What a DUF35 domain asks of a small binding protein

An arginine stands in the middle of a β-strand, on a face where much of its company is greasy. It is the most distinctive residue of this site, because a partner has to deal with its positive charge and with its oily neighbors at the same time. The target is the DUF35 domain-containing protein from Candidatus Hakubella thermalkaliphila, and the partner is a minibinder of 91 residues. Everything said here about structure and binding is inferred by computation; none of it has been observed in an experiment.

Target sequence: MESKIMGYQCQKCGKIHYPFHLRCSSCGARDFELCDLPDEGVLLTFTRLSALPEGYDVRTLNLGIVELSNGVRVTGQVLTDNMKIGMKVKVTVGTVREIMGEPVAGFQFLAT

The arginine is R73. Near it on the target lie the strand residues L44, T45 and I65, and the loop Y18, P19, F20 and H21. Further along are the greasy patch of L49 and L52 and more positive charge at K15, R23, R30 and R97.

Starting binder, our first baseline: GVVYPDEQYGDPFYDLFKMFVAFSETSDDDEEPRYEFLQMLDLFTEKERKRLFRYLESLDLSKFSDRMKKTFEIKGETLEDYVEEEEEEEQ

Predicted structure:
């Protein structure tokens, strides 16, 4: 099931933020309303994380920073090993990790 | 462009450091906190975050630490929540 990703729009100046900010980074105001974020963007950078094994397995998590079409930057999992800076991605939300049996939701980036 | 540091180790928190350093070199906006880094931290446990911050402190990133302090203040948190001492756990 696909979830809608929401940003936080300052009610004074209109700047859109993600994640939640206590104060607007532009004008300092505290009033925000939810707004939709675009589901398209460009991969700005990435890395491949190898988790330290508790046993003998090594796992890799591909992380990236994406600039959405509205300029907001988000961090999440890249769902392809064929990562290149500048590639276009579609953005969804899904389970990125499970920690002690609890799912961790986050952004996921699919190559288009 | 993004600049990656030299490859050194397979430590996963060193890989985070490489991305973190490379991305910090791509922005001239000292007034914007590093929210991209904070978003990344939400994917990790508190123990993993504490380990990363202890590693970062060893690298003498004081200029970056000031940006992080500002980001945490705006977020309503403190940097000290992430850099407390290493041996107070009940494991």
């Amino acid at each position: 099931m696909e979830s809608k990703i929401m940003g936080y729009q300052c009610q004074k100046c209109g700047k859109i933020h993600y994640p939640f900010h206590l104060r607007c980074s532009s004008c300092g105001a505290r009033d925000f309303e939810l707004c939709d974020l675009p589901d398209e963007g460009v991969l700005l950078t990435f890395t491949r994380l190898s988790a330290l094994p508790e046993g003998y397995d090594v796992r890799t998590l591909n992380l990236g920073i994406v600039e959405l079409s509205n300029g907001v930057r988000v961090t999440g999992q890249v769902l392809t090993d064929n990562m290149k800076i500048g590639m276009k991605v579609k953005v969804t939300v899904g389970t990125v990790r499970e920690i002690m049996g609890e799912p961790v939701a986050g952004f996921q980036f699919l190559a288009t | 462009g993004v600049v990656y540091p030299d490859e050194q180790y397979g430590d996963p928190f060193y890989d985070l450091f490489k991305m973190f350093v490379a991305f910090s070199e791509t922005s001239d906006d000292d007034e914007e906190p590093r929210y991209e880094f904070l978003q990344m931290l939400d994917l990790f446990t508190e123990k993993e975050r504490k380990r990363l911050f202890r590693y970062l402190e060893s690298l003498d990133l004081s200029k970056f630490s000031d940006r992080m302090k500002k980001t945490f203040e705006i977020k309503g948190e403190t940097l000290e929540d992430y850099v407390e001492e290493e041996e107070e756990e009940e494991q």

In its modelled complex, the binder's first helix lies against the target's strands, its second helix reaches R73 and the Y18 to H21 loop, and its third helix approaches R97. Let's take the variants in turn, and guess each one before hearing how it fares.

The first variant carries F to D at position 44 of the binder. F44 sits in a loop and rests its ring on the target's L49. The variant is expected to be a weaker binder, so F44 stays. The model settles on no reliable placement for D44, so there are no new contacts to read. A likely reason is that a charged side chain is a poor partner for a leucine.

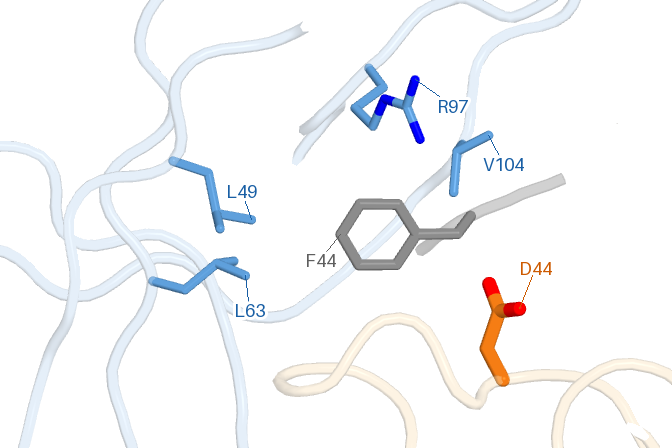
F to D at position 44, laid onto the earlier design's pose, with the old side chain in gray, the new one in orange and target residues L49, L63, R97 and V104 in blue. Throughout, dashed lines are the polar contacts of just the one model drawn; the text follows the consensus of the predictions, so the two can differ.

Next come two substitutions together, F to Y at position 23 and R to S at position 51. F23, on the first helix, packs against L44, T45, I65 and R73 of the target, while R51, on the third helix, has no lasting contact. This pair, too, is expected to bind more weakly than the baseline, which is kept. Neither new residue has a trustworthy pose. Tyrosine adds a polar hydroxyl to a ring in mostly greasy surroundings, which may be part of the cost, but the two changes can't be separated.

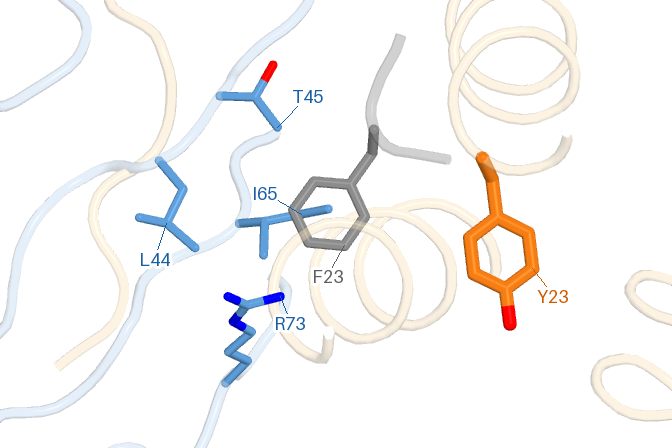
F to Y at position 23, laid onto the earlier design's pose, with target residues L44, T45, I65 and R73.

Now a single substitution, E to A at position 36 on the second helix. E36 lies against the target's I65 and R73, and its backbone hydrogen-bonds to T75. What happens when that side chain shrinks to a methyl group? The variant is expected to be a much stronger binder, and A36 joins the baseline. A36 itself makes only slight contact with T75. Elsewhere, the binder's E32 now packs on R73, K47 on E54 and E48 on L52, while F23 lets go of L44. Perhaps the gain comes from no longer holding a charged group beside I65, though the contacts alone don't settle it.

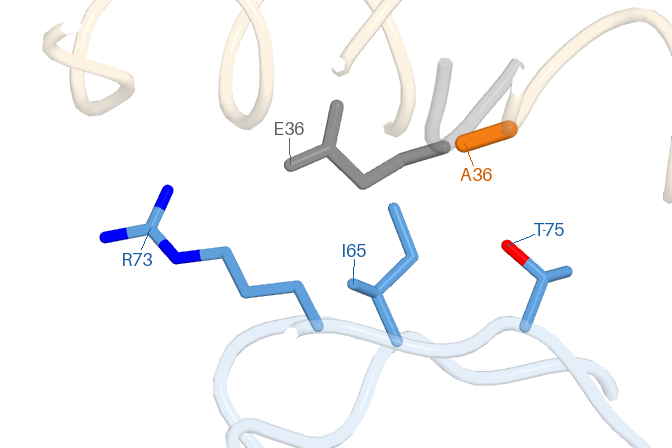
E to A at position 36, with target residues I65, R73 and T75.

On this new baseline, three substitutions arrive at once: D to N at position 15, L to N at position 43 and E to R at position 73 of the binder. D15 grazes the target's T47. L43 packs on V96, and its backbone hydrogen-bonds to R97. The binder's E73 touches nothing steadily. The trio is expected to be a weaker binder and is dropped. N43 shifts to L63, R59 and Q77, and the salt bridge between the binder's E48 and R97 disappears. N15 still only grazes T47, and R73 of the binder stays idle. Swapping a greasy side chain for a polar one at position 43 may hurt, but no single change can be blamed.

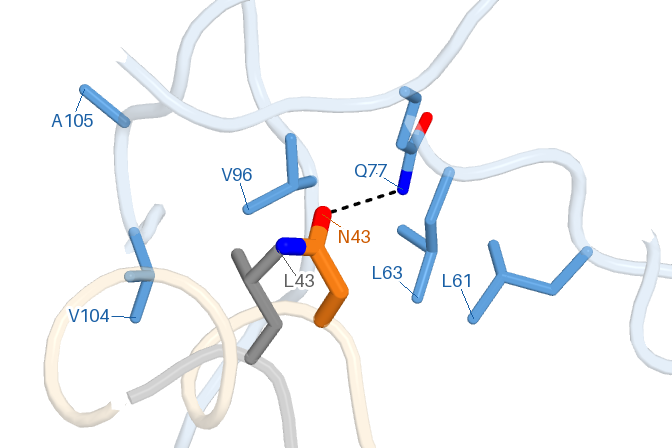
L to N at position 43, with target residues L61, L63, Q77, V96, V104 and A105.

The following variant pairs M to I at position 19 with Y to F at position 35. M19 lies on the first helix against T45, F46, T47, L63 and I65. Y35, on the second, packs on P19, F20 and H21, and its side chain hydrogen-bonds to the backbone of L22. Here the prediction drops sharply: a much weaker binder, and the baseline stands. I19 loses L63, and F35 keeps P19 and H21 but gives up F20 and the hydrogen bond. Phenylalanine has no hydroxyl to make that bond, which may contribute, alongside the change of shape at position 19.

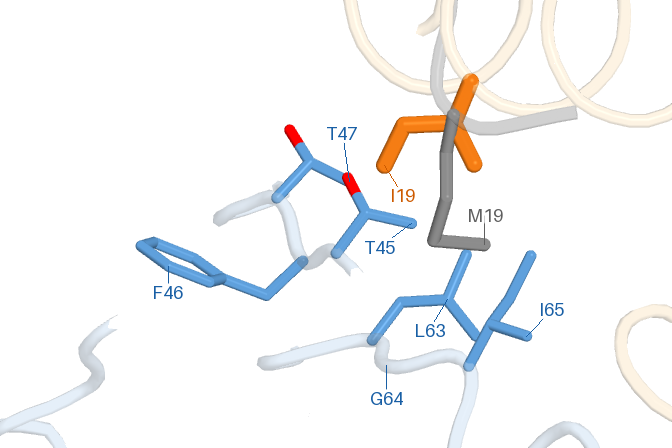
M to I at position 19, with target residues T45, F46, T47, L63, G64 and I65.

M to I at position 19 returns, this time with E to Q at position 31. E31, on the second helix, packs on the target's S25. Again the variant is expected to bind far less well, and neither change is kept. I19 holds T45, F46 and T47 but loses both L63 and I65, and Q31 only brushes H21, R23 and S25. Isoleucine is branched and stiffer than methionine, so it may fill this groove less well; the second substitution leaves that unproven.

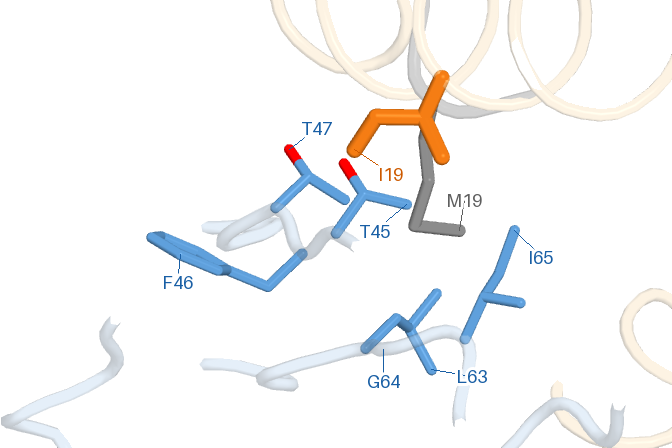
M to I at position 19 in the variant that also carries E to Q at position 31, with target residues T45, F46, T47, L63, G64 and I65.

P to M at position 12 comes alone. P12 opens the first helix and lightly touches L49, S50 and P53. The longer side chain is expected to make a weaker binder, so P12 remains. Yet M12 packs on L49 and L52, and the binder's Y9 and L16 gain contacts of their own, while E48 loses L52. The contacts don't explain this result.

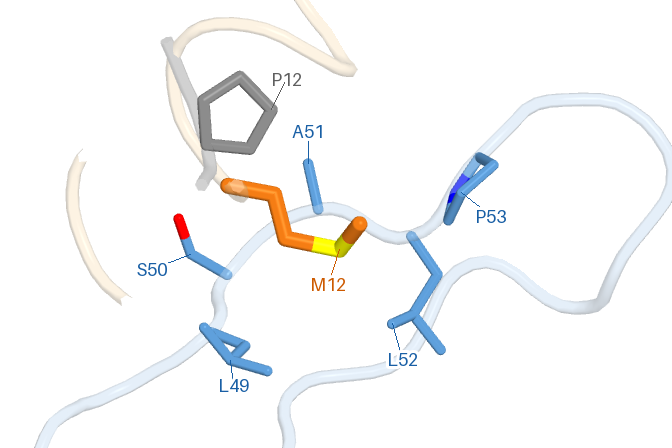
P to M at position 12, with target residues L49, S50, A51, L52 and P53.

The next trio is P to I at position 12, S to P at position 27 and Q to P at position 39. S27, in a loop, brushes R73. Q39, in the middle of the second helix, packs on Y18, P19 and T75 and hydrogen-bonds through its side chain to the backbone of T75. The variant is expected to be a much weaker binder, and the baseline is unchanged. None of the three new residues has a dependable pose. Proline tends to disrupt the middle of a helix, so position 39 is a natural suspect, though not a proven one.

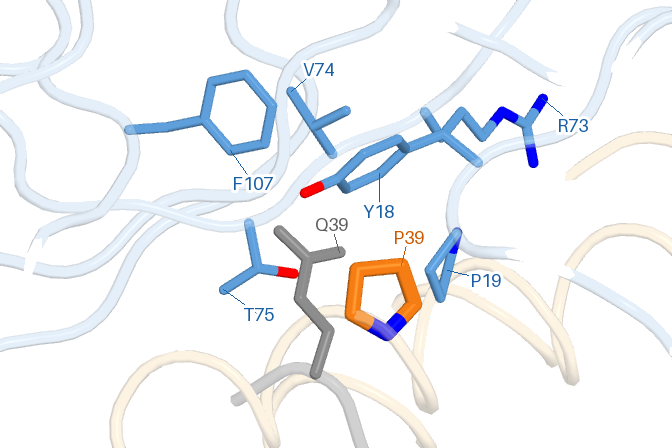
Q to P at position 39, with target residues Y18, P19, R73, V74, T75 and F107.

Q39 changes again, now to A, together with F to A at position 44 and K to E at position 47. Besides the contacts of Q39 just described, F44 rests on L49 and K47 lies against the target's E54. The predicted loss is large, and all three are discarded. No new contact can be read with confidence. The substitutions remove a polar side chain and an aromatic ring and place a negative charge near E54, and any of these could matter.

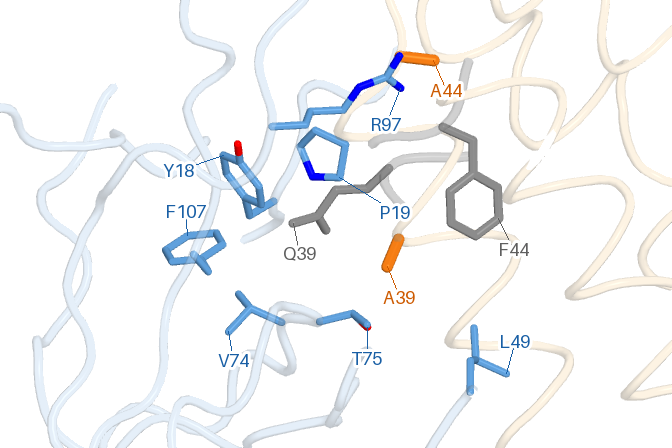
Q to A at position 39 and F to A at position 44, with target residues Y18, P19, L49, V74, T75, R97 and F107.

Three more changes come together: M to N at position 19, L to E at position 43 and T to N at position 45. M19 and L43 keep the greasy contacts already described, and T45 of the binder packs on I99. This variant is expected to be a far weaker binder than the baseline, which holds. The model places none of the new residues reliably. Polar or charged groups now stand where two greasy side chains were, a plausible reason for the loss.

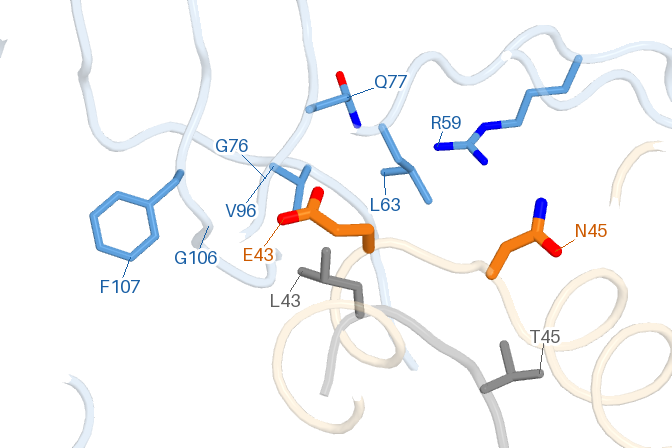
L to E at position 43 and T to N at position 45, with target residues R59, L63, G76, Q77, V96, G106 and F107.

Back to the arginine. E to I at position 32 replaces, on its own, a glutamate that packs against R73. The variant is expected to be a much weaker binder, and E32 stays. I32 hardly meets R73, and the nearby salt bridge between the binder's D29 and K15 is lost as well. Isoleucine can't offer the negative charge that suits this basic corner.

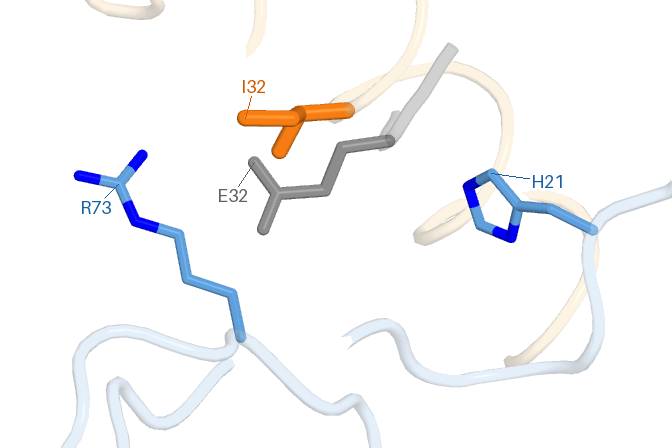
E to I at position 32, with target residues H21 and R73.

The same position then takes E to Y, again alone. An aromatic ring can stack on an arginine, so it is a fair question whether it could stand in for the acid. It is not expected to: the variant is predicted to bind much more weakly, and the baseline is kept. Y32 has no settled pose. Like isoleucine, tyrosine lacks the negative charge, which fits both results.

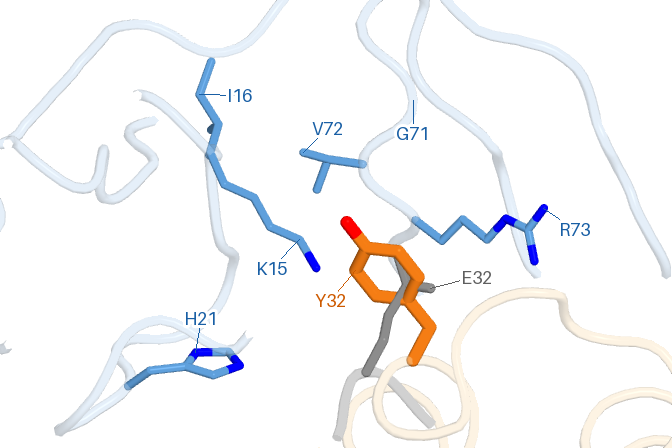
E to Y at position 32, with target residues K15, I16, H21, G71, V72 and R73.

On the fifth helix, near the end of the chain, E to A at position 90 removes a side chain that forms salt bridges with R23 and R30. The variant is expected to be a weaker binder, so E90 stays in place. A90 only skims R30, and K47 of the binder loses E54. Losing the charge that faces two arginines is the likely cause.

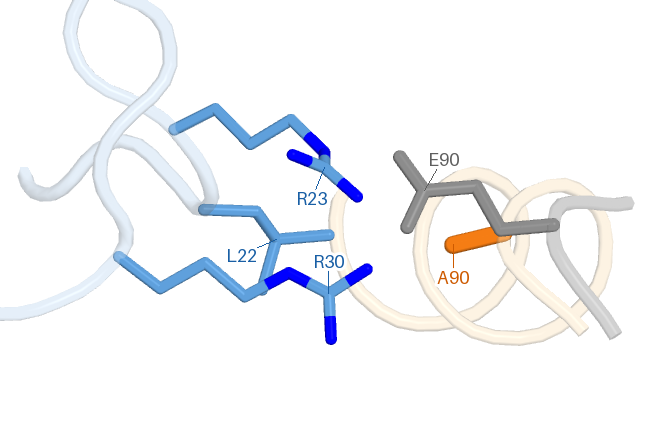
E to A at position 90, with target residues L22, R23 and R30.

Position 90 changes once more, E to D, along with T to D at position 26 and E to N at position 48. T26, on the first helix, hydrogen-bonds to R73. E48, on the third, packs on L52 and forms a salt bridge with R97. The three together are expected to make a weaker binder, and none is carried forward. D90 keeps both salt bridges, but D26 finds no steady partner and N48 merely brushes E54. The lost charge pair with R97 may explain part of the drop.

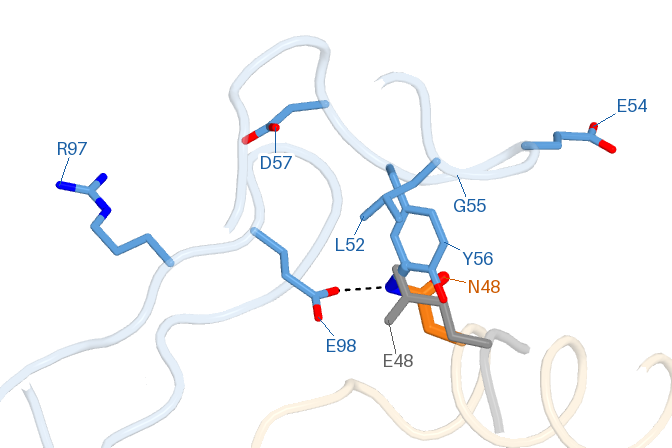
E to N at position 48, with target residues L52, E54, G55, Y56, D57, R97 and E98.

Now D to N at position 15, M to L at position 19 and T to I at position 26. D15 grazes T47, M19 fills its greasy groove, and T26 has its hydrogen bond to R73. This variant is expected to be a stronger binder, and all three substitutions enter the baseline. N15 packs on T47 and hydrogen-bonds through its side chain to the backbone of R48, L19 keeps every contact of M19, and I26 exchanges R73 for L44. Two greasy side chains on greasy ground make sense, but the credit belongs to the trio.

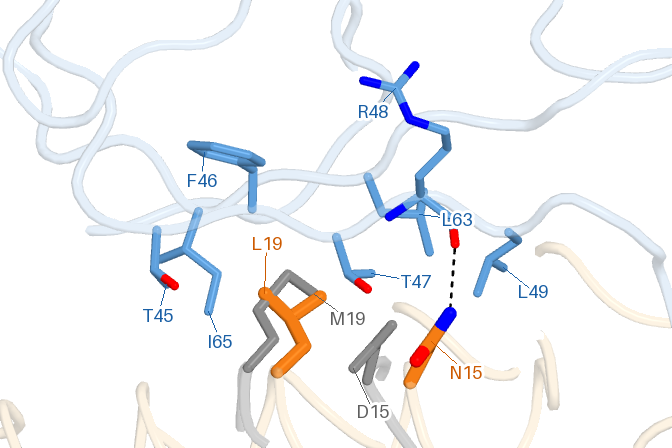
M to L at position 19 and D to N at position 15, with target residues T45, F46, T47, R48, L49, L63 and I65.

E to D at position 86 shortens an acid on the fifth helix that lightly touches L22. The variant is expected to be a weaker binder, and E86 is retained. D86 reaches nothing steadily. N15 loses T47, and Y35 and V83 of the binder both lose the target's F20, although Q39 regains T75. The shorter side chain may simply fall short.

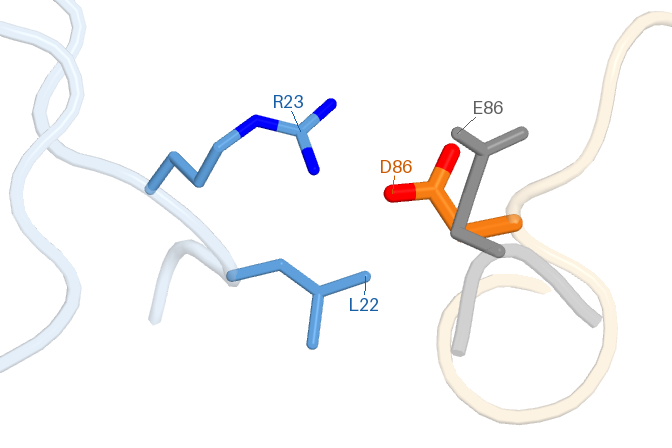
E to D at position 86, with target residues L22 and R23.

Then Q to D at position 39 joins E to A at position 88. In the current baseline Q39 packs on Y18 and P19, while E88 touches nothing steadily. The pair is expected to be a stronger binder, and both changes are kept. D39 holds P19 but gives up Y18, A88 still stands clear of the target, and F44 adds L52. These contacts don't account for the gain, and the two substitutions can't be told apart.

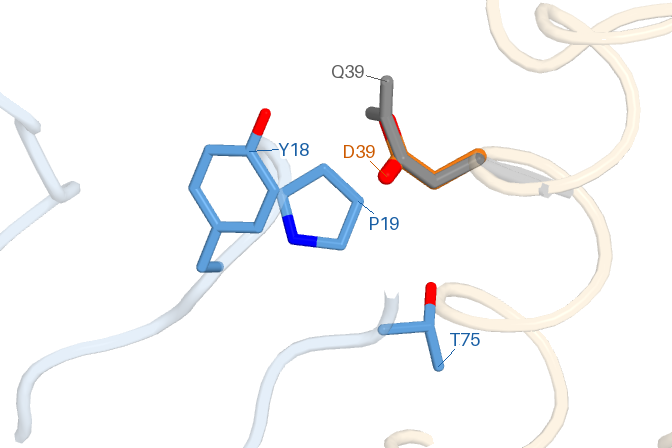
Q to D at position 39, with target residues Y18, P19 and T75.

That variant is the best of all. It differs from the start by N15, L19, I26, A36, D39 and A88, and it is expected to be a much stronger binder than the starting design.

Final binder: GVVYPDEQYGDPFYNLFKLFVAFSEISDDDEEPRYAFLDMLDLFTEKERKRLFRYLESLDLSKFSDRMKKTFEIKGETLEDYVEEEEAEEQ

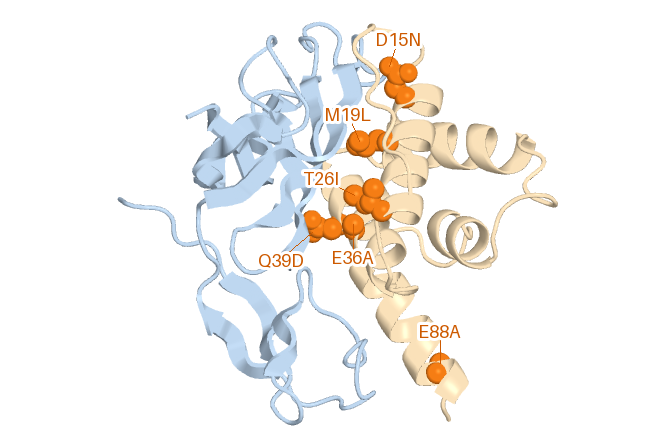
The whole final complex, target in pale blue and binder in pale orange, with the side chains that differ from the start as orange spheres.

So what does this target want? The predictions favor a greasy core with acids around it. At position 19, facing T45, F46, T47 and I65, a flexible, unbranched-at-the-backbone side chain such as leucine or methionine does well; isoleucine and asparagine appear only in much weaker variants, always in company. Position 23 seems to want phenylalanine, and position 44 a greasy ring over L49, where aspartate alone does harm. Leucine looks right at position 43, beside V96, though its polar replacements were never isolated.

The clearest lesson on charge is at position 32: keep glutamate by R73, since both uncharged replacements fail on their own in the predictions. Glutamate at position 90 answers R23 and R30, and glutamate at position 86 is better not shortened. Glutamate at position 48, paired with R97, is probably worth keeping too.

An acid isn't welcome everywhere, however. At position 36, beside I65, alanine is strongly favored over glutamate, the one gain that a single substitution isolates. Position 12 prefers its proline to methionine, for reasons the contacts don't show. Position 39 accepts aspartate in a stronger variant, while proline and alanine there come with large losses. Asparagine at position 15 and isoleucine at position 26 are promising but unproven alone. What to avoid, then, is polarity in the greasy core, and the loss of an acid that faces an arginine.